The target is nucleoside diphosphate kinase.

Target sequence: MEKTFLMVKPDGVQRNLIGEIVSRFEKKGFQLAGAKLMSIPTELAEQHYGEHKERPFFGELVEFITSGPVFAMVWQGENVISTARLMMGATNPKDALPGTIRGDFGVTVGKNIIHGSDSPESAVREIGLFFKETELVEYTKLVNEWIY

Starting binder: QSIVEEYESQGVETLEEAAQLMQAVLGKDDDDYIAPVLQAAKTKSPEENEKIAKEFTDPDERKAYEIFVRAARKEAEEEAKAAQ

Predicted structure:
């Protein structure tokens, strides 16, 4: 079953949005496979944004994501990658629809609360960067027969 | 035909359209990178934004950034007028 990486960014953590965000993905019917509050070491942040290292703003990306704790998560479910990004809402909260995380809680694009993997390839890479295999939990969620 | 030329033929007028172009040129739907791009476009001087544009070594990325800066400035001007 498909997995994605989601991360409540430093602004979302400071705004006390972790519980709200977790609740939304649980209520959608996705299965939590891993979660941790962490401070991202600079080296890891540089790897996460490595595709941008020769572009402008690389330093700002790294500085922001390391400026405070994040809540890193792995969720699984059918079409979880694309569905999670729909639930996050448009990049600029000003354009995000009501009912999405950014539409309900975001104000500015610089503080847009949450990160989610943009493709299956990115999901595999980002999960491997942030989680050890021992930090992921495999289990049967009994409610799946009522969702699928 | 480049991705920039393709998007321009369909019209890139709003900030949302310019953001879509920038994401398309980068080859990924990366919401994290767009945030500092938008912040710079709205807060830095025209001279600073010209220097930033030249830091993009890919011509398509540079052009997409220039289009994005133009759209962000136009939106800021419209918002300033609406506030009067």
């Amino acid at each position: 079953m498909e997995k994605t990486f989601l991360m409540v960014k430093p602004d979302g953590v400071q705004r006390n949005l972790i519980g709200e965000i977790v609740s939304r993905f649980e209520k959608k019917g996705f299965q939590l496979a891993g979660a941790k509050l962490m401070s991202i070491p600079t080296e890891l942040a540089e790897q996460h944004y490595g595709e941008h290292k020769e572009r402008p703003f690389f330093g700002e990306l790294v500085e922001f994501i390391t400026s405070g704790p994040v809540f890193a998560m792995v969720w699984q479910g059918e079409n979880v990658i694309s569905t999670a990004r729909l639930m996050m809402g448009a990049t600029n909260p000003k354009d995000a629809l009501p009912g999405t995380i950014r539409g309900d809680f975001g104000v500015t694009v610089g503080k847009n609360i949450i990160h989610g993997s943009d493709s299956p390839e990115s999901a595999v890479r980002e999960i491997g960067l942030f989680f050890k295999e021992t930090e992921l939990v495999e289990y049967t969620k009994l409610v799946n027969e009522w969702i699928y | 035909q480049s991705i920039v030329e393709e998007y321009e033929s369909q019209g890139v007028e709003t900030l949302e359209e310019a953001a879509q172009l920038m994401q398309a040129v980068l080859g990924k739907d990366d919401d994290d990178y767009i945030a500092p791009v938008l912040q710079a476009a709205k807060t830095k001087s025209p001279e600073e934004n010209e220097k930033i544009a030249k830091e993009f070594t890919d011509p398509d990325e540079r052009k997409a950034y220039e289009i994005f800066v133009r759209a962000a400035r136009k939106e800021a001007e419209e918002e300033a007028k609406a506030a009067q």

All structures and binding outcomes here are computed predictions, and none has been measured.

## Variant 1

What does D31->V/A35->W/L38->Y, in helix 3, do to the starting binder?

The model rates it less likely to bind, so the start remains the reference, the design that each variant builds on and must beat. V31 cannot form the aspartate's salt bridges to target R85 and R102 or its hydrogen bond to T91. W35 trades target V109 for F64 and G110, while Y38 loses steady contact. The missing charge pairs are a plausible, though not isolated, cause.

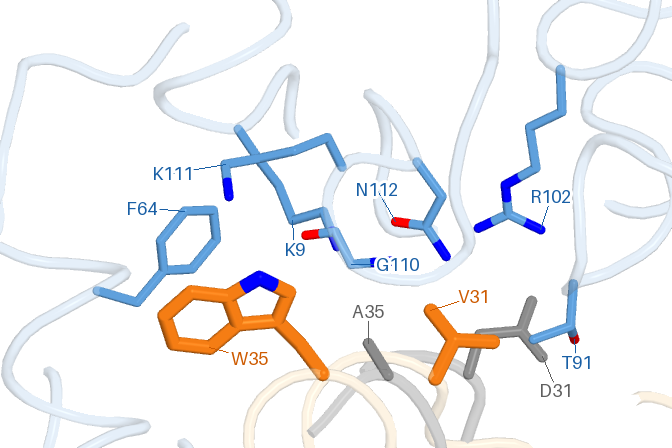
D31->V/A35->W near target F64, T91 and R102, with old side chains gray, new ones orange and target residues blue. The close-ups each come from a single predicted structure, whose polar contacts are dashed; some don't hold up in repeat predictions, and the text doesn't count them.

## Variant 2

How does Q23->K/V37->L, in helices 2 and 3, fare?

Predicted binding becomes more likely, and both mutations join the reference. L37 rests against target F57 as valine did, while K23 has no steady partner. The larger leucine may fit the ring better, but neither mutation is tested alone.

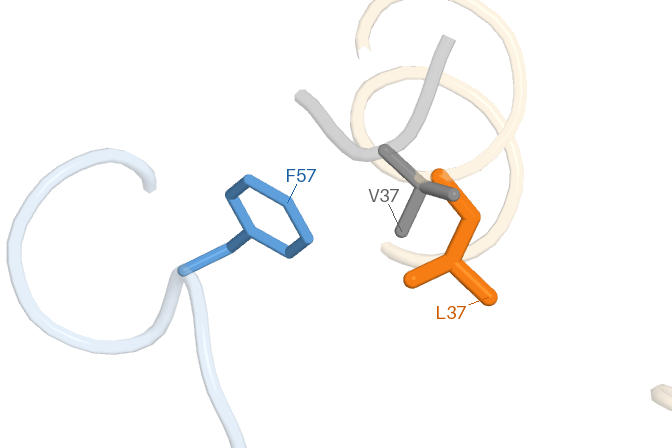
V37->L beside target F57.

## Variant 3

What follows from L38->Q/K42->A/E55->K, in helices 3 and 4?

By the model, binding is much less likely. L38 lay against target N92, whereas polar Q38 only grazes the surface. A42 removes a positive charge near target K94, and K55 still touches target P56. The binder shifts, and its D29 loses target R85, which may outweigh any relief from repulsion.

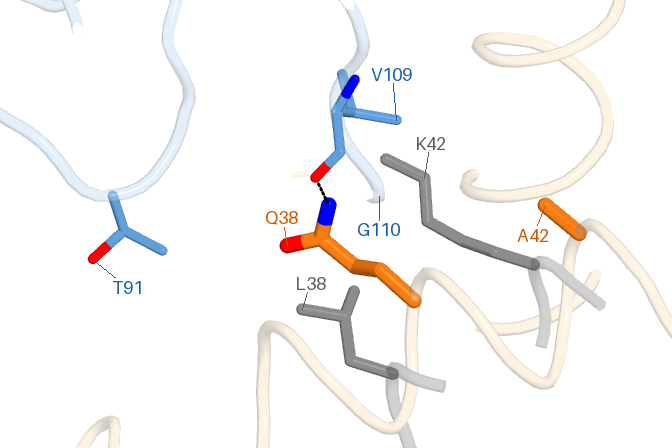
L38->Q/K42->A near target T91, V109 and G110, with the old binder laid onto the new pose.

## Variant 4

How does D29->S/D31->E/K42->R, in helix 3 and the preceding loop, compare?

It is predicted to be less likely to bind. E31 keeps the aspartate's partners, and R42 still puts a positive charge near target K94. S29, however, gives up a salt bridge and a backbone hydrogen bond with target R85, perhaps the main cost.

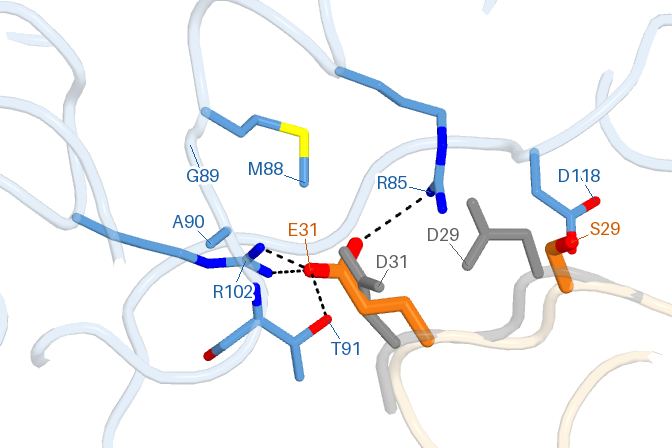
D29->S/D31->E near target R85, T91, R102 and D118.

## Variant 5

What happens with D32->Y alone, in helix 3?

Modelled binding becomes far less likely. D32 formed a salt bridge with target K9 and hydrogen bonds with Y49 and H115. With tyrosine, the binder cannot be placed reliably, suggesting that a bulky neutral ring suits this polar site poorly.

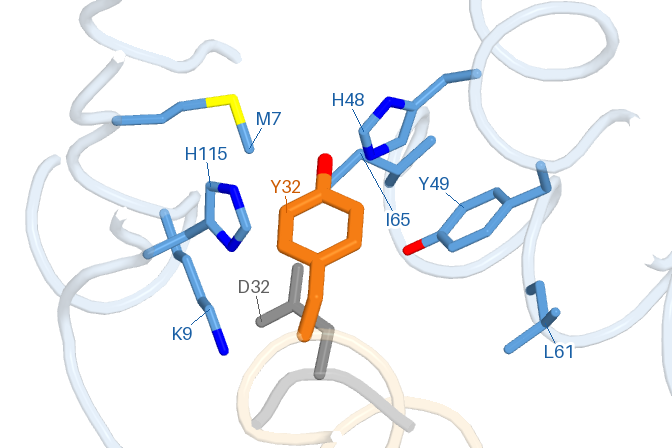
D32->Y among target K9, Y49 and H115.

## Variant 6

And L38->M alone, further along that helix?

The model finds this variant more likely to bind, making it the reference. M38 keeps leucine's contact with target N92 and also reaches V109. Its longer, flexible, nonpolar side chain probably spans the two more easily.

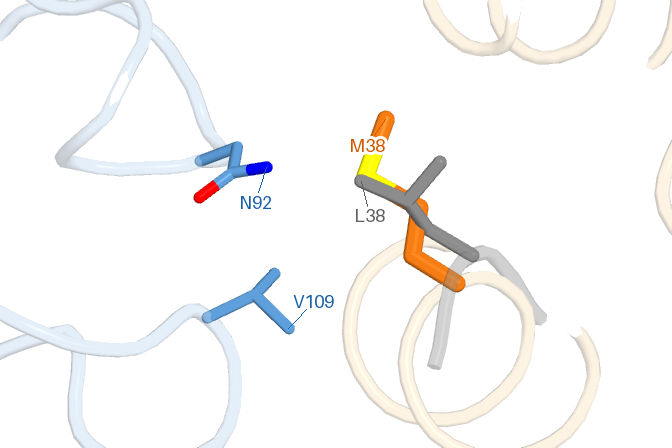
L38->M beside target N92 and V109.

## Variant 7

What comes of D30->Y/D32->A, around the start of helix 3?

Binding is far less likely in the prediction, which yields no dependable arrangement. D30 had donated its side chain to a hydrogen bond with target H52, and alanine cannot reproduce D32's bonds to target K9, Y49 and H115. Either loss could contribute.

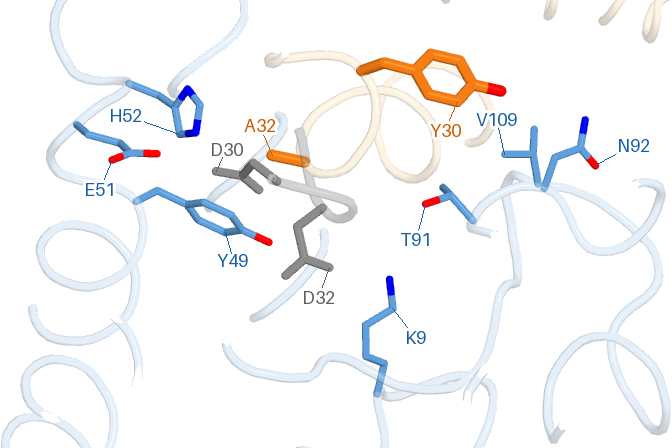
D30->Y/D32->A near target K9, Y49 and H52.

## Variant 8

What is the effect of Y33->P in helix 3?

The computed likelihood of binding falls sharply. Y33 nestled against target H52, R55, F57 and L61 and hydrogen-bonded to the backbone of P56. Of these partners, proline retains only H52 and F57. It lacks the ring's reach and hydroxyl, and may also alter the helix.

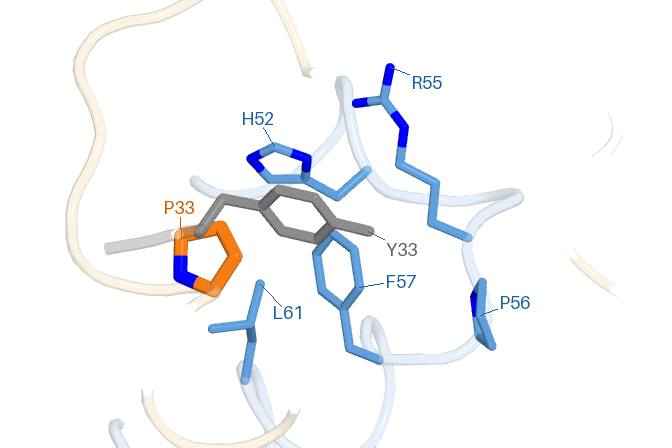
Y33->P among target H52, R55, P56, F57 and L61.

## Variant 9

Where does Y33->L/P36->N/E55->W, in helices 3 and 4, rank?

It is much less likely to bind, by the model. L33 touches only target H52, while N36 keeps target F57 and L61. W55 extends from target P56 onto E54 and R55, but this apparently cannot offset losing the tyrosine's contacts and binder D32's bond to target H115.

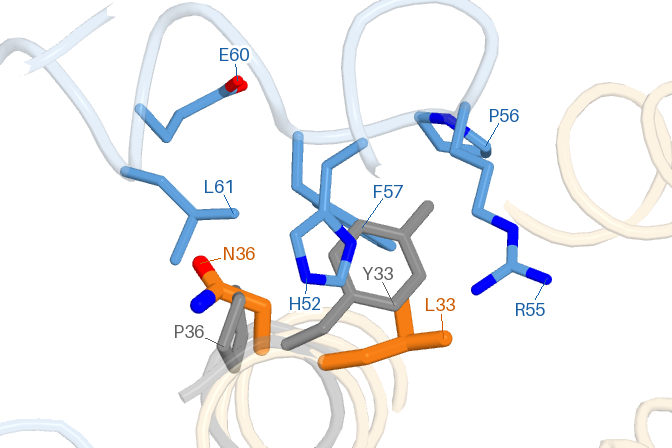
Y33->L/P36->N near target H52, F57 and L61.

## Variant 10

What about D30->N/D32->W/Y65->V, spanning the loop and helices 3 and 5?

Predicted binding is far less likely, with no reliable placement. Y65 only brushed target F57, and N30 could in principle still hydrogen-bond to target H52. W32 is the leading suspect, since tyrosine alone at that position has a similar effect.

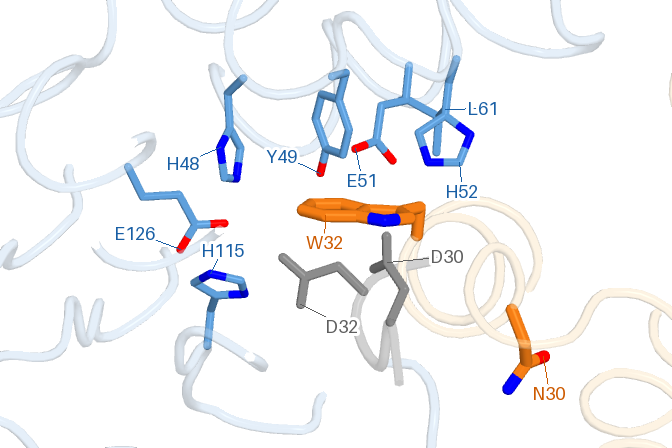
D30->N/D32->W near target Y49, H52 and H115.

## Variant 11

How does the loop before helix 3 respond to K28->T?

The binder becomes less likely to bind in the model. K28 formed salt bridges with target E51 and D118, whereas T28 hydrogen-bonds to target E51 and touches H52. Despite new backbone hydrogen bonds nearby, this acidic patch seems to prefer a long, positive side chain.

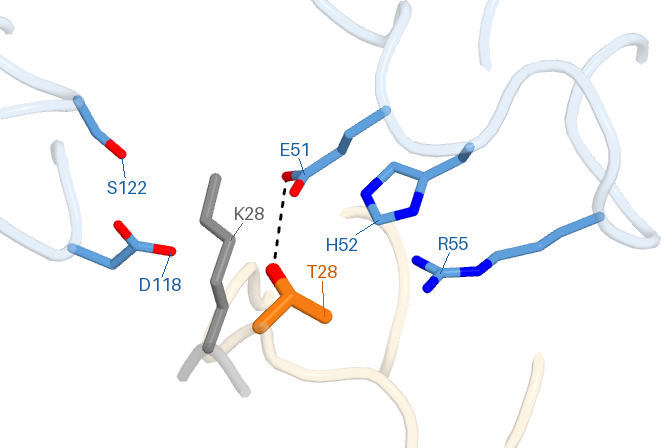
K28->T near target E51, H52 and D118.

## Variant 12

What does D31->L/E79->R, in helices 3 and 5, bring?

The model makes binding much less likely and settles on no trustworthy complex. Leucine cannot replace D31's salt bridges to target R85 and R102, and R79 reverses a charge that paired with target K94. Both plausibly spoil the charge match.

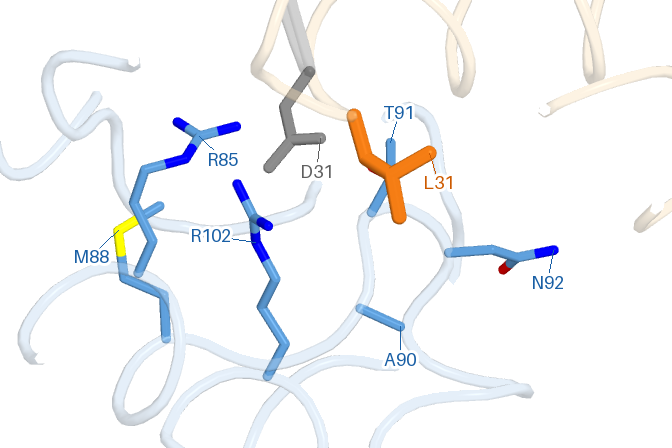
D31->L near target R85, T91 and R102, with the variant laid onto the earlier design's pose.

## Variant 13

How do two loop mutations, D30->M/F56->M, turn out?

Together they make predicted binding far less likely. M30 removes a negative charge near target E51 and D118, but touches target H52 without the former hydrogen bond. M56 meets target P56 as phenylalanine did. The lost bond or ring may matter, though the contacts hardly explain so large a drop.

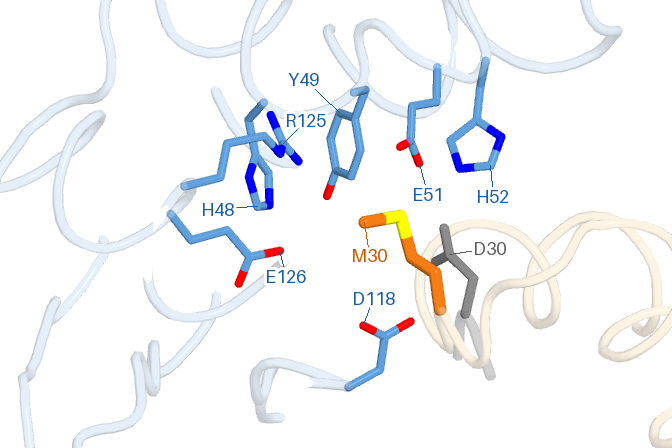
D30->M near target E51, H52 and D118.

## Variant 14

What results from D32->V/A35->I/Q39->F, all in helix 3?

This variant is computed to be much less likely to bind, and its position on the target is uncertain. Valine cannot pair with target K9, while larger residues at 35 and 39 might crowd target V109. Losing D32 could be enough.

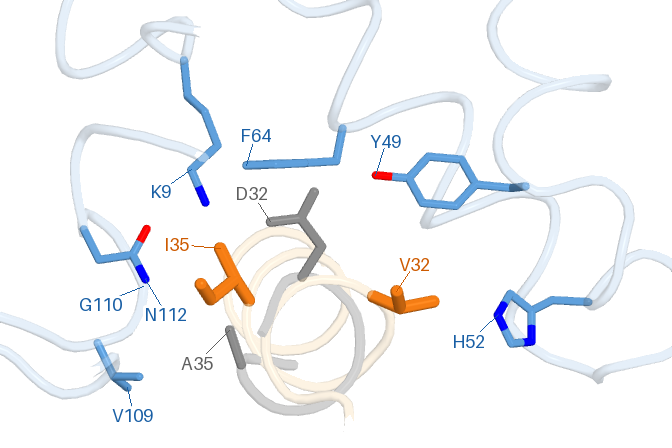
D32->V/A35->I near target K9, Y49 and V109.

## Variant 15

How does L26->F/L37->F/I52->V, across helices 2 to 4, perform?

Its modelled chance of binding is far lower. Each position keeps its target partners: R55 for 26, F57 for 37, and P56 and F57 for 52. Binder P36 loses target L61, hinting at a poorer fit, but the size of the effect is unexplained.

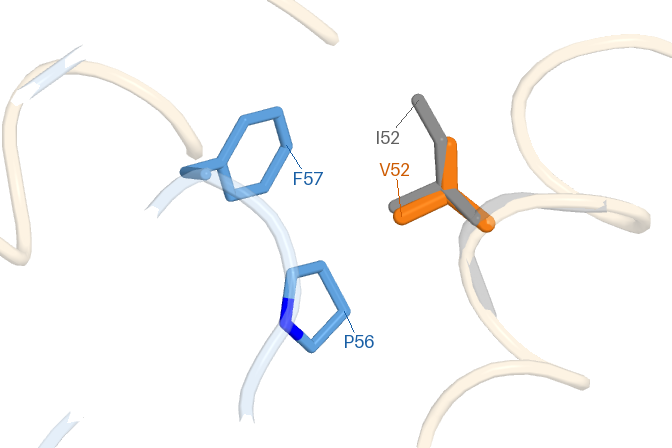
I52->V beside target P56 and F57.

## Variant 16

What if the loop and helix 3 carry K28->N/D31->E?

Binding is less likely, according to the model. N28 hydrogen-bonds to target E51 but loses lysine's salt bridges, while E31 keeps those to target R85 and R102. This echoes K28->T, although the longer acid at 31 may share the blame.

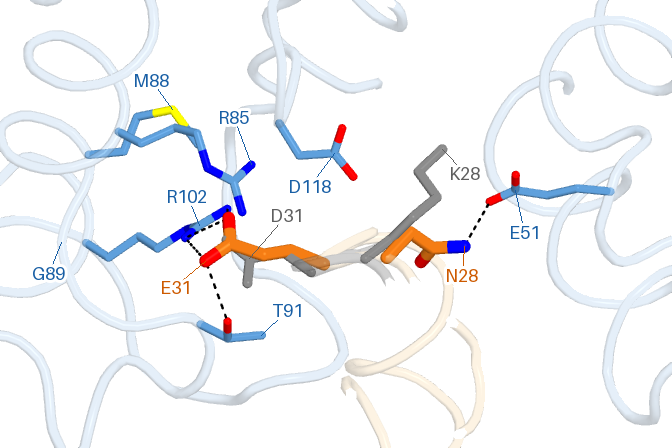
K28->N/D31->E near target E51, R85, R102 and D118.

## Variant 17

What does A18->G/K42->M/F68->M, in helices 2, 3 and 5, do?

The model judges binding more likely, and all three mutations are kept. Positions 18 and 68 have no steady target contact before or after, and M42 merely brushes target V109. Binder K23 and M38 gain contacts with target T91 as a few others lapse. Subtle repacking may help, but no single cause is evident.

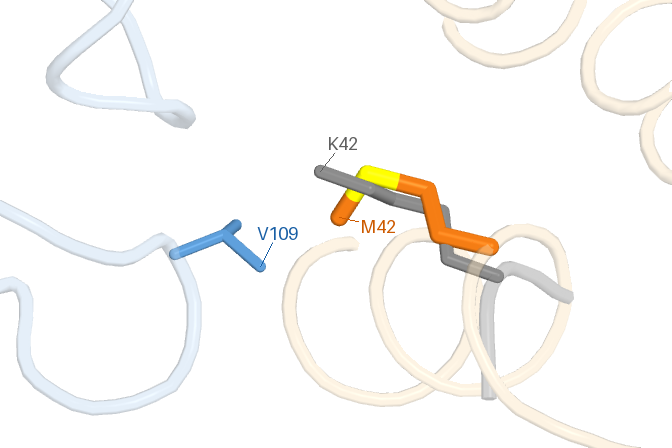
K42->M beside target V109.

## What the predictions favor

The best design carries A18->G/Q23->K/V37->L/L38->M/K42->M/F68->M and is predicted to be far more likely to bind than the start.

Its sequence is: QSIVEEYESQGVETLEEGAQLMKAVLGKDDDDYIAPLMQAAMTKSPEENEKIAKEFTDPDERKAYEIMVRAARKEAEEEAKAAQ

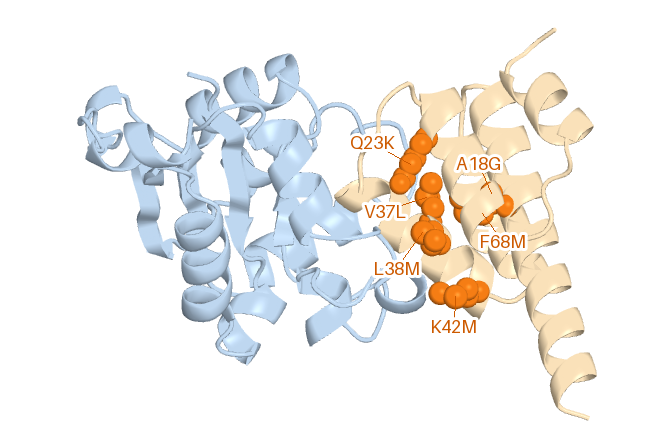
The final complex, with the target pale blue, the binder pale orange and side chains that differ from the start as orange spheres.

The predictions favor an interface carried by binder helix 3 and the loop before it. Single mutations give the clearest support for a small acid at 32 facing target K9, Y49 and H115, and a positive residue at 28 near target E51. Tyrosine at 33 reaches target H52, R55 and L61 and far outperforms proline. Combined mutations suggest, less firmly, keeping aspartates at 29 and 31 for the target's R85 and R102 patch, and at 30 for target H52.

Beside these polar contacts, the model prefers nonpolar side chains of suitable shape: methionine at 38 against target V109 and, tentatively, leucine at 37 against target F57. It disfavors variants that neutralize the charges from 28 to 32 or remove the ring at 33, and added aromatic bulk does not rescue such losses in any combination tried.